# Nanobody substitutions at the surface of a Bacillales gamma-carboxymuconolactone decarboxylase

Target decarboxylase: MEKAQLGWKQIEEMAGEAGIEAMEAVEAFSPRLAKLALEFGYGDVYAGDALDLKQRALITLSSLITQGDQGRGLTYHYKAALRVGVSKEEILEVINHCSAYAGFPKAIHALFVFKQVWDEYTP

Starting nanobody (VHH, 124 residues): QVQLVESGGGLVQPGGSLRLSCVASGFSSSRFRSWDLGWFRQAPGKEREGLSLIYGGSVSPTSYSDSVKGRFTISRDNAKNTVYLQMNSLKPEDTAVYYCVAQRMIWGGIIRYWGQGTQVTVSS

In silico complex, binder last:
């Protein structure tokens, strides 16, 4: 209960209502997966104090780029990164860095997902 | 129903300043705090142009278009459900209707609510 409440607060801080809606959709279809994500993921993993949300966002983007995410994970986490203060330049540098470790096809895909998020949401 | 009402527009000379305000209603205080707020403008015969965004949450980072960066400053007062645009060093090309926006990400896109707009005219 306490970790689940902390998990909801962490999602709101990271991603706002978009994050809340995403987790509610997970909860509606799989209550067990939502509980795991809220209590373990957001309520425990994110509760450590060695890394702040901005640093965690960079790590999460690198992981998704390397996995070759073709779904909504990159879109969601680009938006979350911007919300917690990651700059456009920092996101582009993560993508550049991943070209060396994940390869150019994954990096270029991630680039154009970011371009769409950037162009659609920001001035 | 979410409503946004802009104020503070008017006529100003080149080099002058204006401060726009936008008061939001139909939000609870906690929900307003989580929304991203911004300003757009539209000059006659041009497309609507995004100018500035201030994110919700505790960090509240800001973003500015190149056309206004360094001259305009966005800020928010969550206790008053209000977003501001301080406009300095105004130029004739800043003449436009200025719109307040409240927006948030959703899983499949963006939700935006728009104000009715306030006219800003920069001329001698």
């Amino acid at each position: 209960m306490e970790k689940a409440q902390l998990g909801w607060k962490q999602i709101e801080e990271m991603a706002g209502e978009a994050g809340i809606e995403a987790m509610e959709a997970v909860e509606a279809f799989s209550p067990r997966l939502a509980k795991l994500a809220l209590e373990f993921g957001y309520g425990d993993v994110y509760a450590g104090d060695a890394l702040d949300l901005k640093q965690r966002a960079l790590i999460t983007l690198s992981s998704l780029i390397t996995q070759g995410d073709q779904g909504r994970g990159l879109t969601y986490h680009y938006k979350a990164a911007l919300r917690v203060g990651v700059s456009k330049e920092e996101i582009l540098e993560v993508i550049n860095h991943c070209s060396a470790y994940a390869g150019f096809p994954k990096a270029i895909h991630a680039l154009f997902v970011f371009k769409q998020v950037w162009d659609e949401y920001t001035p | 129903q979410v409503q946004l009402v802009e104020s503070g527009g008017g006529l100003v000379q080149p080099g002058g300043s204006l401060r726009l305000s936008c008061v939001a209603s139909g939000f609870s205080s906690s929900r307003f705090r989580s929304w991203d707020l911004g300003w757009f403008r539209q000059a006659p015969g041009k497309e609507r142009e995004g100018l500035s965004l201030i994110y919700g949450g505790s960090v509240s980072p800001t973003s500015y278009s190149d056309s206004v960066k360094g001259r305009f400053t966005i800020s928010r007062d969550n206790a008053k459900n209000t977003v501001y645009l301080q406009m300095n060093s105004l130029k004739p090309e800043d003449t436009a209707v200025y719109y307040c926006v409240a927006q948030r990400m959703i899983w499949g896109g963006i939700i935006r609510y728009w104000g009715q707009g306030t006219q800003v005219t920069v001329s001698s």

The largely helical site spans target E13 to A22, R72 to G85, and the C-terminal stretch around Y121, and all three binder CDR loops contact it. Numbering is sequential along each chain and follows no antibody scheme. All structures and binding effects here are computed, not measured. Each candidate is made from, and compared with, the best design so far, called the parent.

## CDR3 and target E120 and Y121

G57->R/M105->F/R112->H is predicted to be strongly unfavorable. In the parent, binder M105 lies against target A18, K79 and Y121, R112 hydrogen-bonds to the target E120 backbone, and G57 grazes target E13 and R83. A rigid ring may fit poorly where flexible methionine sits, but the candidate has no reliable pose to confirm this.

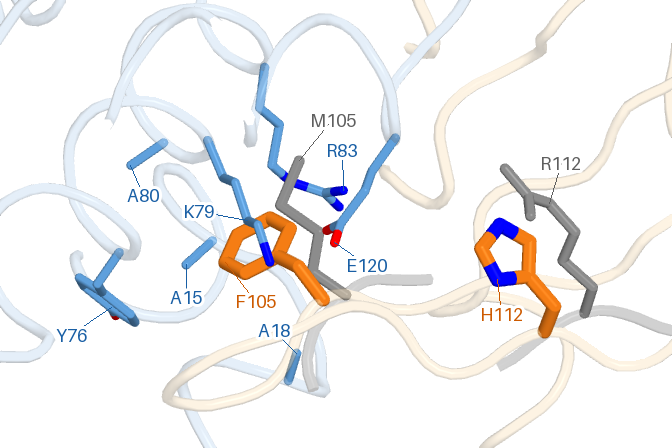
M105->F and R112->H near target A18, K79 and E120, with old side chains gray, new ones orange and target residues blue. The close-ups each come from a single predicted structure, whose polar contacts are dashed; a bond that most other predictions lack is treated as absent in the text.

The G109->Q/I110->L/R112->L candidate is modelled as a far worse binder than the parent. Binder G109 originally skims target K79, while I110 rests on target E120 and Y121. The new contacts are uncertain, although a leucine side chain at 112 cannot donate arginine's hydrogen bond.

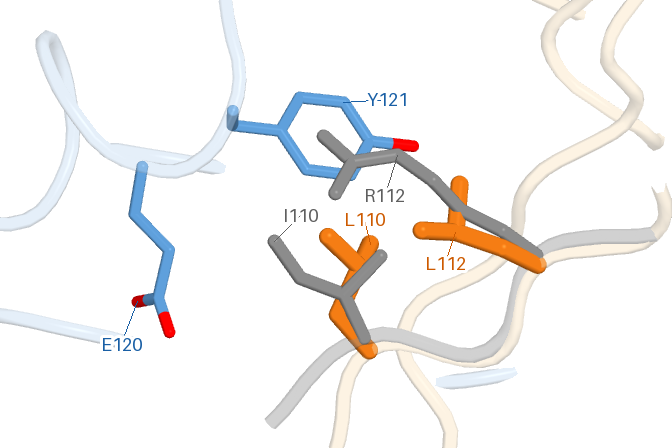
I110->L and R112->L, laid onto the parent's pose beside target E120 and Y121.

In silico, the affinity of Q103->A/R104->S/R112->K declines relative to the parent. Binder Q103 normally lies against target Y121 and hydrogen-bonds to its backbone, and R104 forms salt bridges with target E17 and E21. Alanine removes the amide and serine the charge, while lysine keeps a positive charge at 112 with less reach. Their separate effects are unresolved.

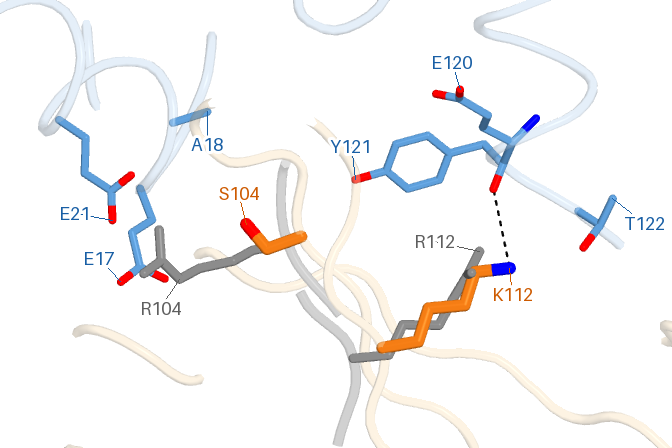
R104->S and R112->K with target E17, E21, E120 and Y121.

## CDR1 and CDR2 around target L82 and R83

For Y55->E/Q103->L/R112->K, the predicted outcome is a large loss of affinity. The parent's Y55 ring covers target L82, R83 and Y121. No dependable pose emerges, but glutamate would put a charge against partly nonpolar surface, while the other substitutions alter two hydrogen-bond donors to the target backbone.

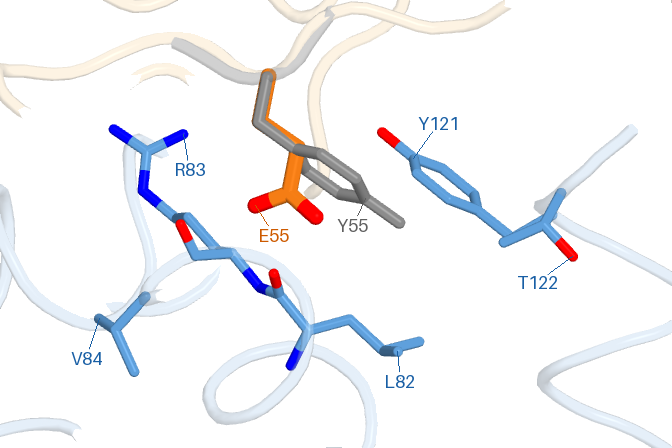
Y55->E, superimposed on the parent's pose near target L82, R83 and Y121.

With D36->N/Y55->A, binding is expected to fall sharply. Binder D36 in the parent forms a salt bridge with target R83 and a hydrogen bond with target Y121. Neutralizing it while deleting the ring at 55 plausibly weakens the hold on both target residues at once.

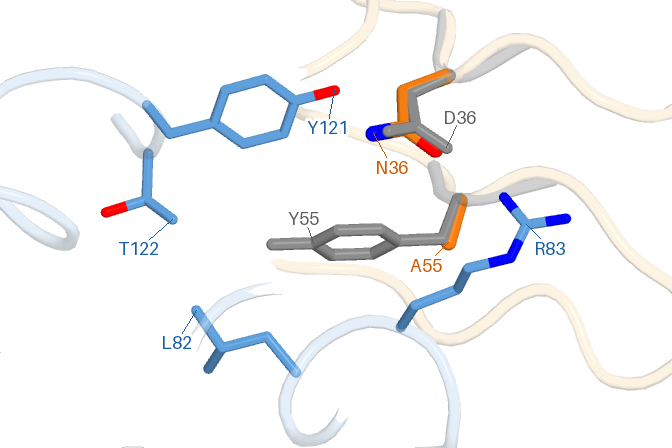
Y55->A and D36->N, placed in the parent's pose with target L82, R83 and Y121.

Carrying Y55->T/G56->L, the nanobody is predicted to bind much more loosely. Threonine is probably too short to span target L82, R83 and Y121 as tyrosine does. Leucine also adds bulk where binder G56 only brushes target R83, and it may restrict the loop's backbone.

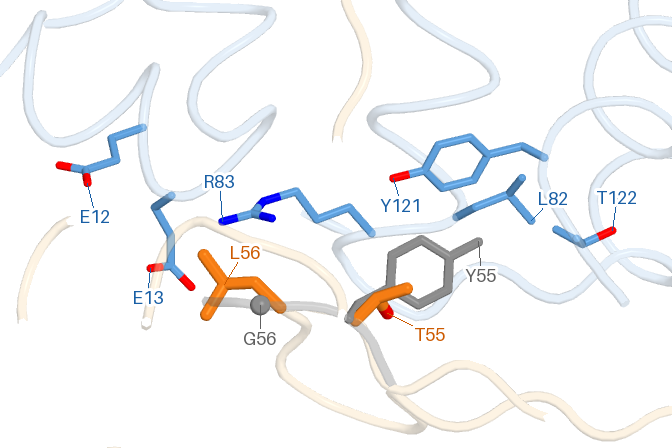
Y55->T and G56->L, overlaid on the parent's pose by target E13, L82, R83 and Y121.

The computed effect of W35->Y/P61->A is strongly unfavorable. The parent's W35 has only marginal contact with target E17, whereas P61 sits against target R83 and G85. Losing proline's packing and rigidity could matter, as could a structural role for tryptophan, but the candidate cannot be placed with confidence.

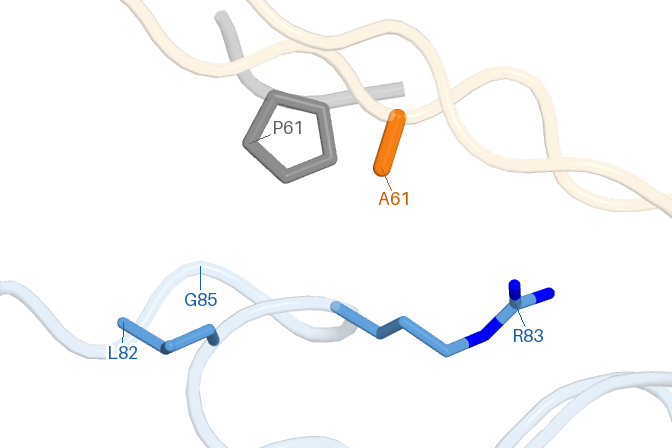
P61->A beside target L82, R83 and G85.

## Loop contacts from target E17 to the C terminus

S34->L/G57->W/M105->Q is modelled as a much poorer binder than the parent. Binder S34 originally bonds to target R83 through its backbone, which leucine could in principle still do. Tryptophan may crowd position 57 near target E13 and R83, and glutamine brings a polar amide to methionine's place against target A18, K79 and Y121.

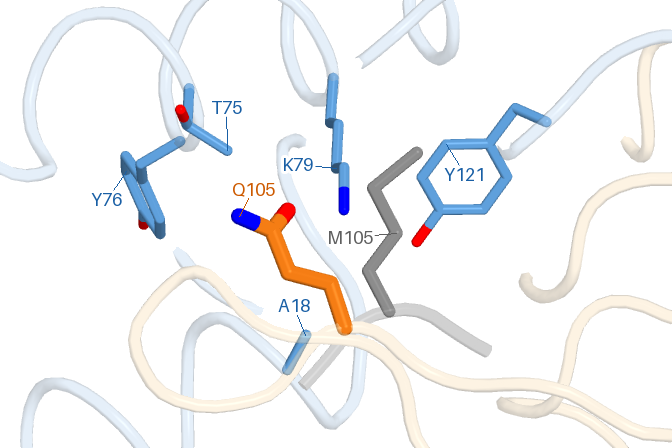
M105->Q among target A18, Y76, K79 and Y121.

The calculated affinity of L53->P/Y55->L/R112->S drops far below the parent's. Before substitution, binder L53 contacts target Y121 and P123. Proline may distort that strand, leucine lacks the flat face of Y55, and serine is unlikely to reach the target E120 backbone as R112 does.

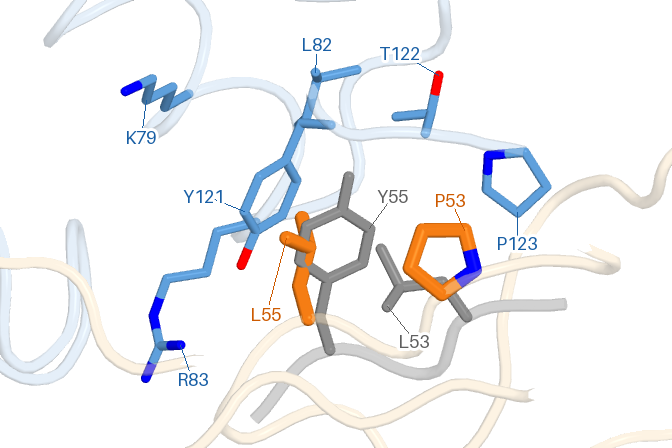
Y55->L and L53->P, laid onto the parent's pose near target L82, R83, Y121 and P123.

For R31->Y/W35->Y/Y55->I, the prediction is a large loss of affinity. Tyrosine cannot reproduce the salt bridge from binder R31 to target E17, a residue that W35 also approaches. Isoleucine keeps position 55 hydrophobic, but its branched shape may match target L82, R83 and Y121 less well than a ring.

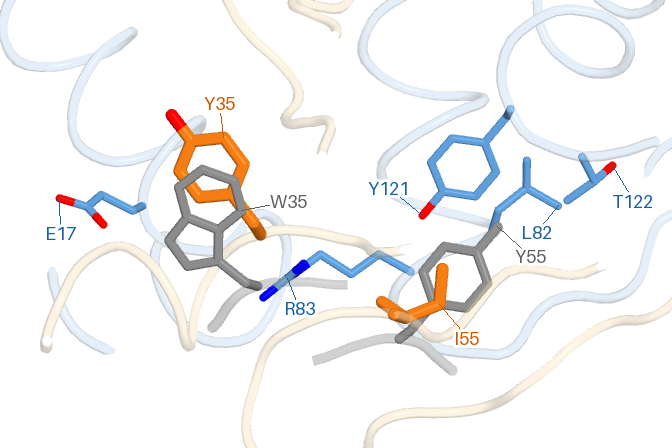
Y55->I and W35->Y with target E17, L82, R83 and Y121.

With R31->H/G56->W/M105->W, binding is expected to decrease greatly. Histidine, being mostly neutral, is a weaker partner for target E17 than arginine. The tryptophans may overfill the spaces beside target R83 and between target A18, K79 and Y121, although the bound arrangement remains uncertain.

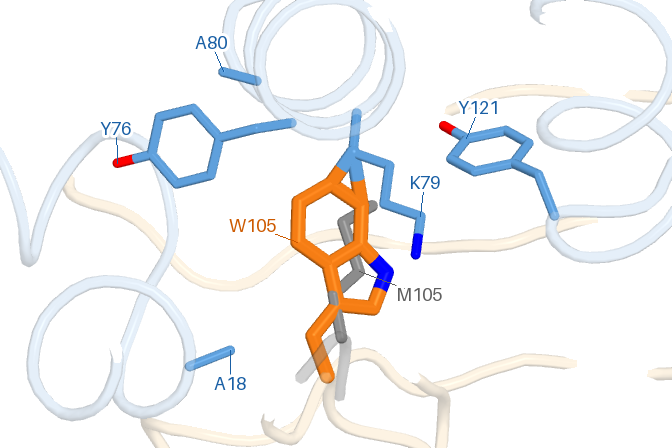
M105->W near target A18, Y76, K79 and Y121.

## CDR3 and its neighbors along target R72 to G85

Carrying L37->F/R104->E, the nanobody is predicted to bind much more tightly, and this candidate becomes the parent. Binder R104 pairs with target E17 and E21; its replacement, E104, forms a salt bridge with target K79, hydrogen-bonds to the target E17 backbone and rests against target E17 and A18. Elsewhere, binder D36 gains a salt bridge to target K79, S34 a hydrogen bond to the target E17 backbone, and L53 a contact with target T122.

Engaging the target lysine may therefore be worth more than pairing with the nearby glutamates. Binder residue 37 makes no persistent target contact before or after, but phenylalanine could support the loops from within, so neither substitution can take sole credit.

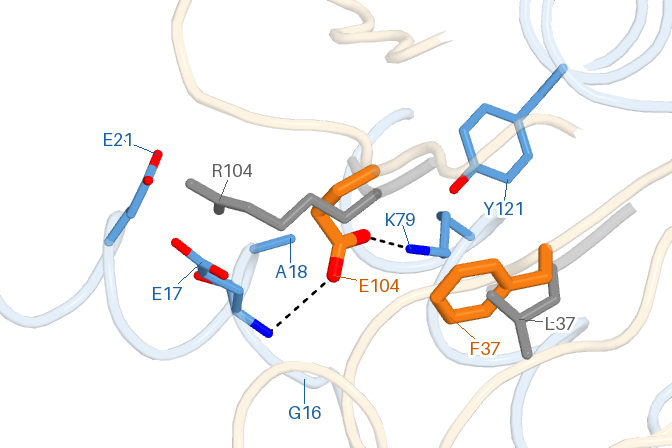
R104->E and L37->F, shown with target E17, A18, E21 and K79.

On this parent, R33->S/Q103->A/R112->K is predicted to be strongly unfavorable. Binder R33 scarcely reaches target E13, whereas Q103 bonds to target Y121 through both backbone and side chain, and R112 bonds to the target E120 backbone. A weaker grip on this C-terminal stretch is a reasonable inference, though no trustworthy pose supports it.

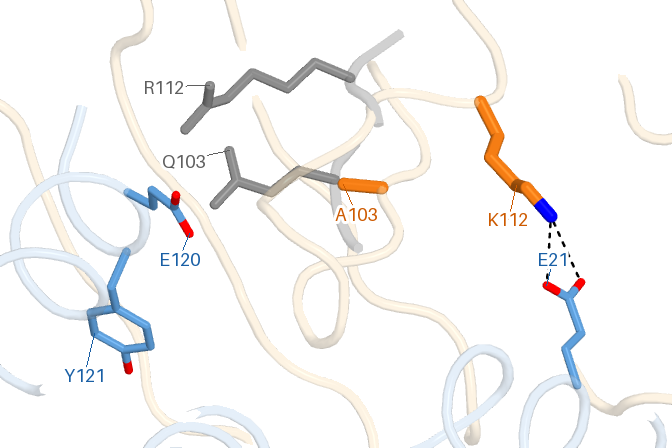
Q103->A and R112->K near target E21, E120 and Y121.

Y55->F/E104->N/W107->G is modelled as a better binder than the parent and is carried forward. Binder F55 retains tyrosine's contacts with target K79, L82, R83 and Y121, suggesting that the hydroxyl is dispensable. N104 replaces the salt bridge to target K79 with a hydrogen bond, and its backbone bonds to target Y121.

G107 only grazes target R72, giving up tryptophan's packing against target A22 and R72 and its backbone hydrogen bond to the latter. Binder S34 also loses its backbone bond to target R83. These contacts do not clearly explain the net gain.

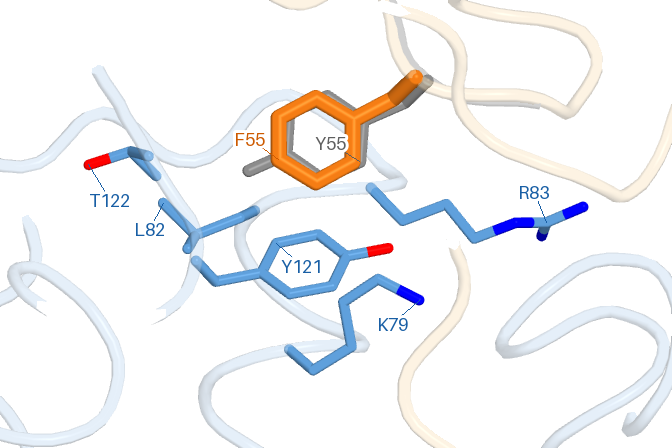
Y55->F against target K79, L82, R83 and Y121.

In silico, the affinity of F55->Y/P61->A/G107->W declines steeply, and the parent is retained. Binder Y55 has the same neighbors as F55, and W107 contacts target A22, R72 and Y76, but A61 keeps only a trace of proline's contact with target R83 and G85. Binder S34 and D36 regain bonds to target R83, and S58 gains a backbone bond to target E13. Meanwhile, binder S34 loses its bond to target E17, L53 its contact with target T122, and N104 its backbone bond to target Y121. Both candidates containing P61->A fare far worse, which implicates the proline without isolating it.

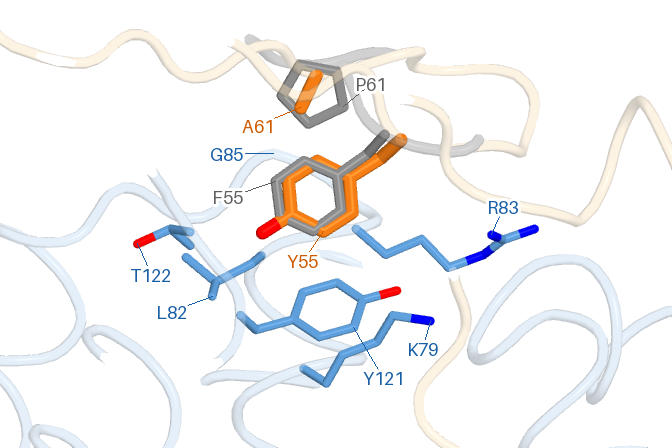
F55->Y and P61->A with target L82, R83, G85 and Y121.

## The whole interface

The best design carries L37->F/Y55->F/R104->N/W107->G. It has a confidently modelled interface and is predicted to bind far better than the start.

Its sequence: QVQLVESGGGLVQPGGSLRLSCVASGFSSSRFRSWDFGWFRQAPGKEREGLSLIFGGSVSPTSYSDSVKGRFTISRDNAKNTVYLQMNSLKPEDTAVYYCVAQNMIGGGIIRYWGQGTQVTVSS

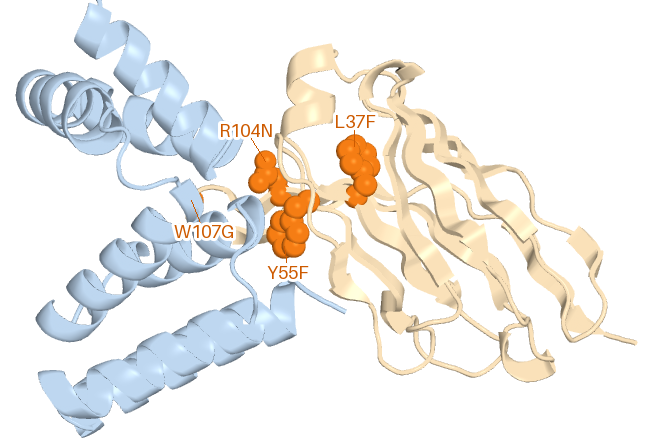
The final complex, with the target pale blue, the binder pale orange and side chains that differ from the start as orange spheres.

The predictions favor a binder that surrounds target Y121 and engages target K79. On the binder, this means an aromatic ring at 55, flanked by nonpolar L53 and P61, with flexible M105 and branched I110 adding packing against target Y121. Binder Q103 and R112 supply hydrogen bonds to the target's C-terminal backbone, and R31 pairs with target E17. Target K79 is best served by binder D36 and an acid or amide at 104, both of which are tested only alongside F37. A large side chain at binder 107 appears unnecessary in the final context.

The predictions disfavor candidates that remove the ring at binder 55, replace P61, Q103, M105 or R112, or put bulky residues at G56 and G57. Because every candidate combines substitutions, each of these single-position preferences remains an inference.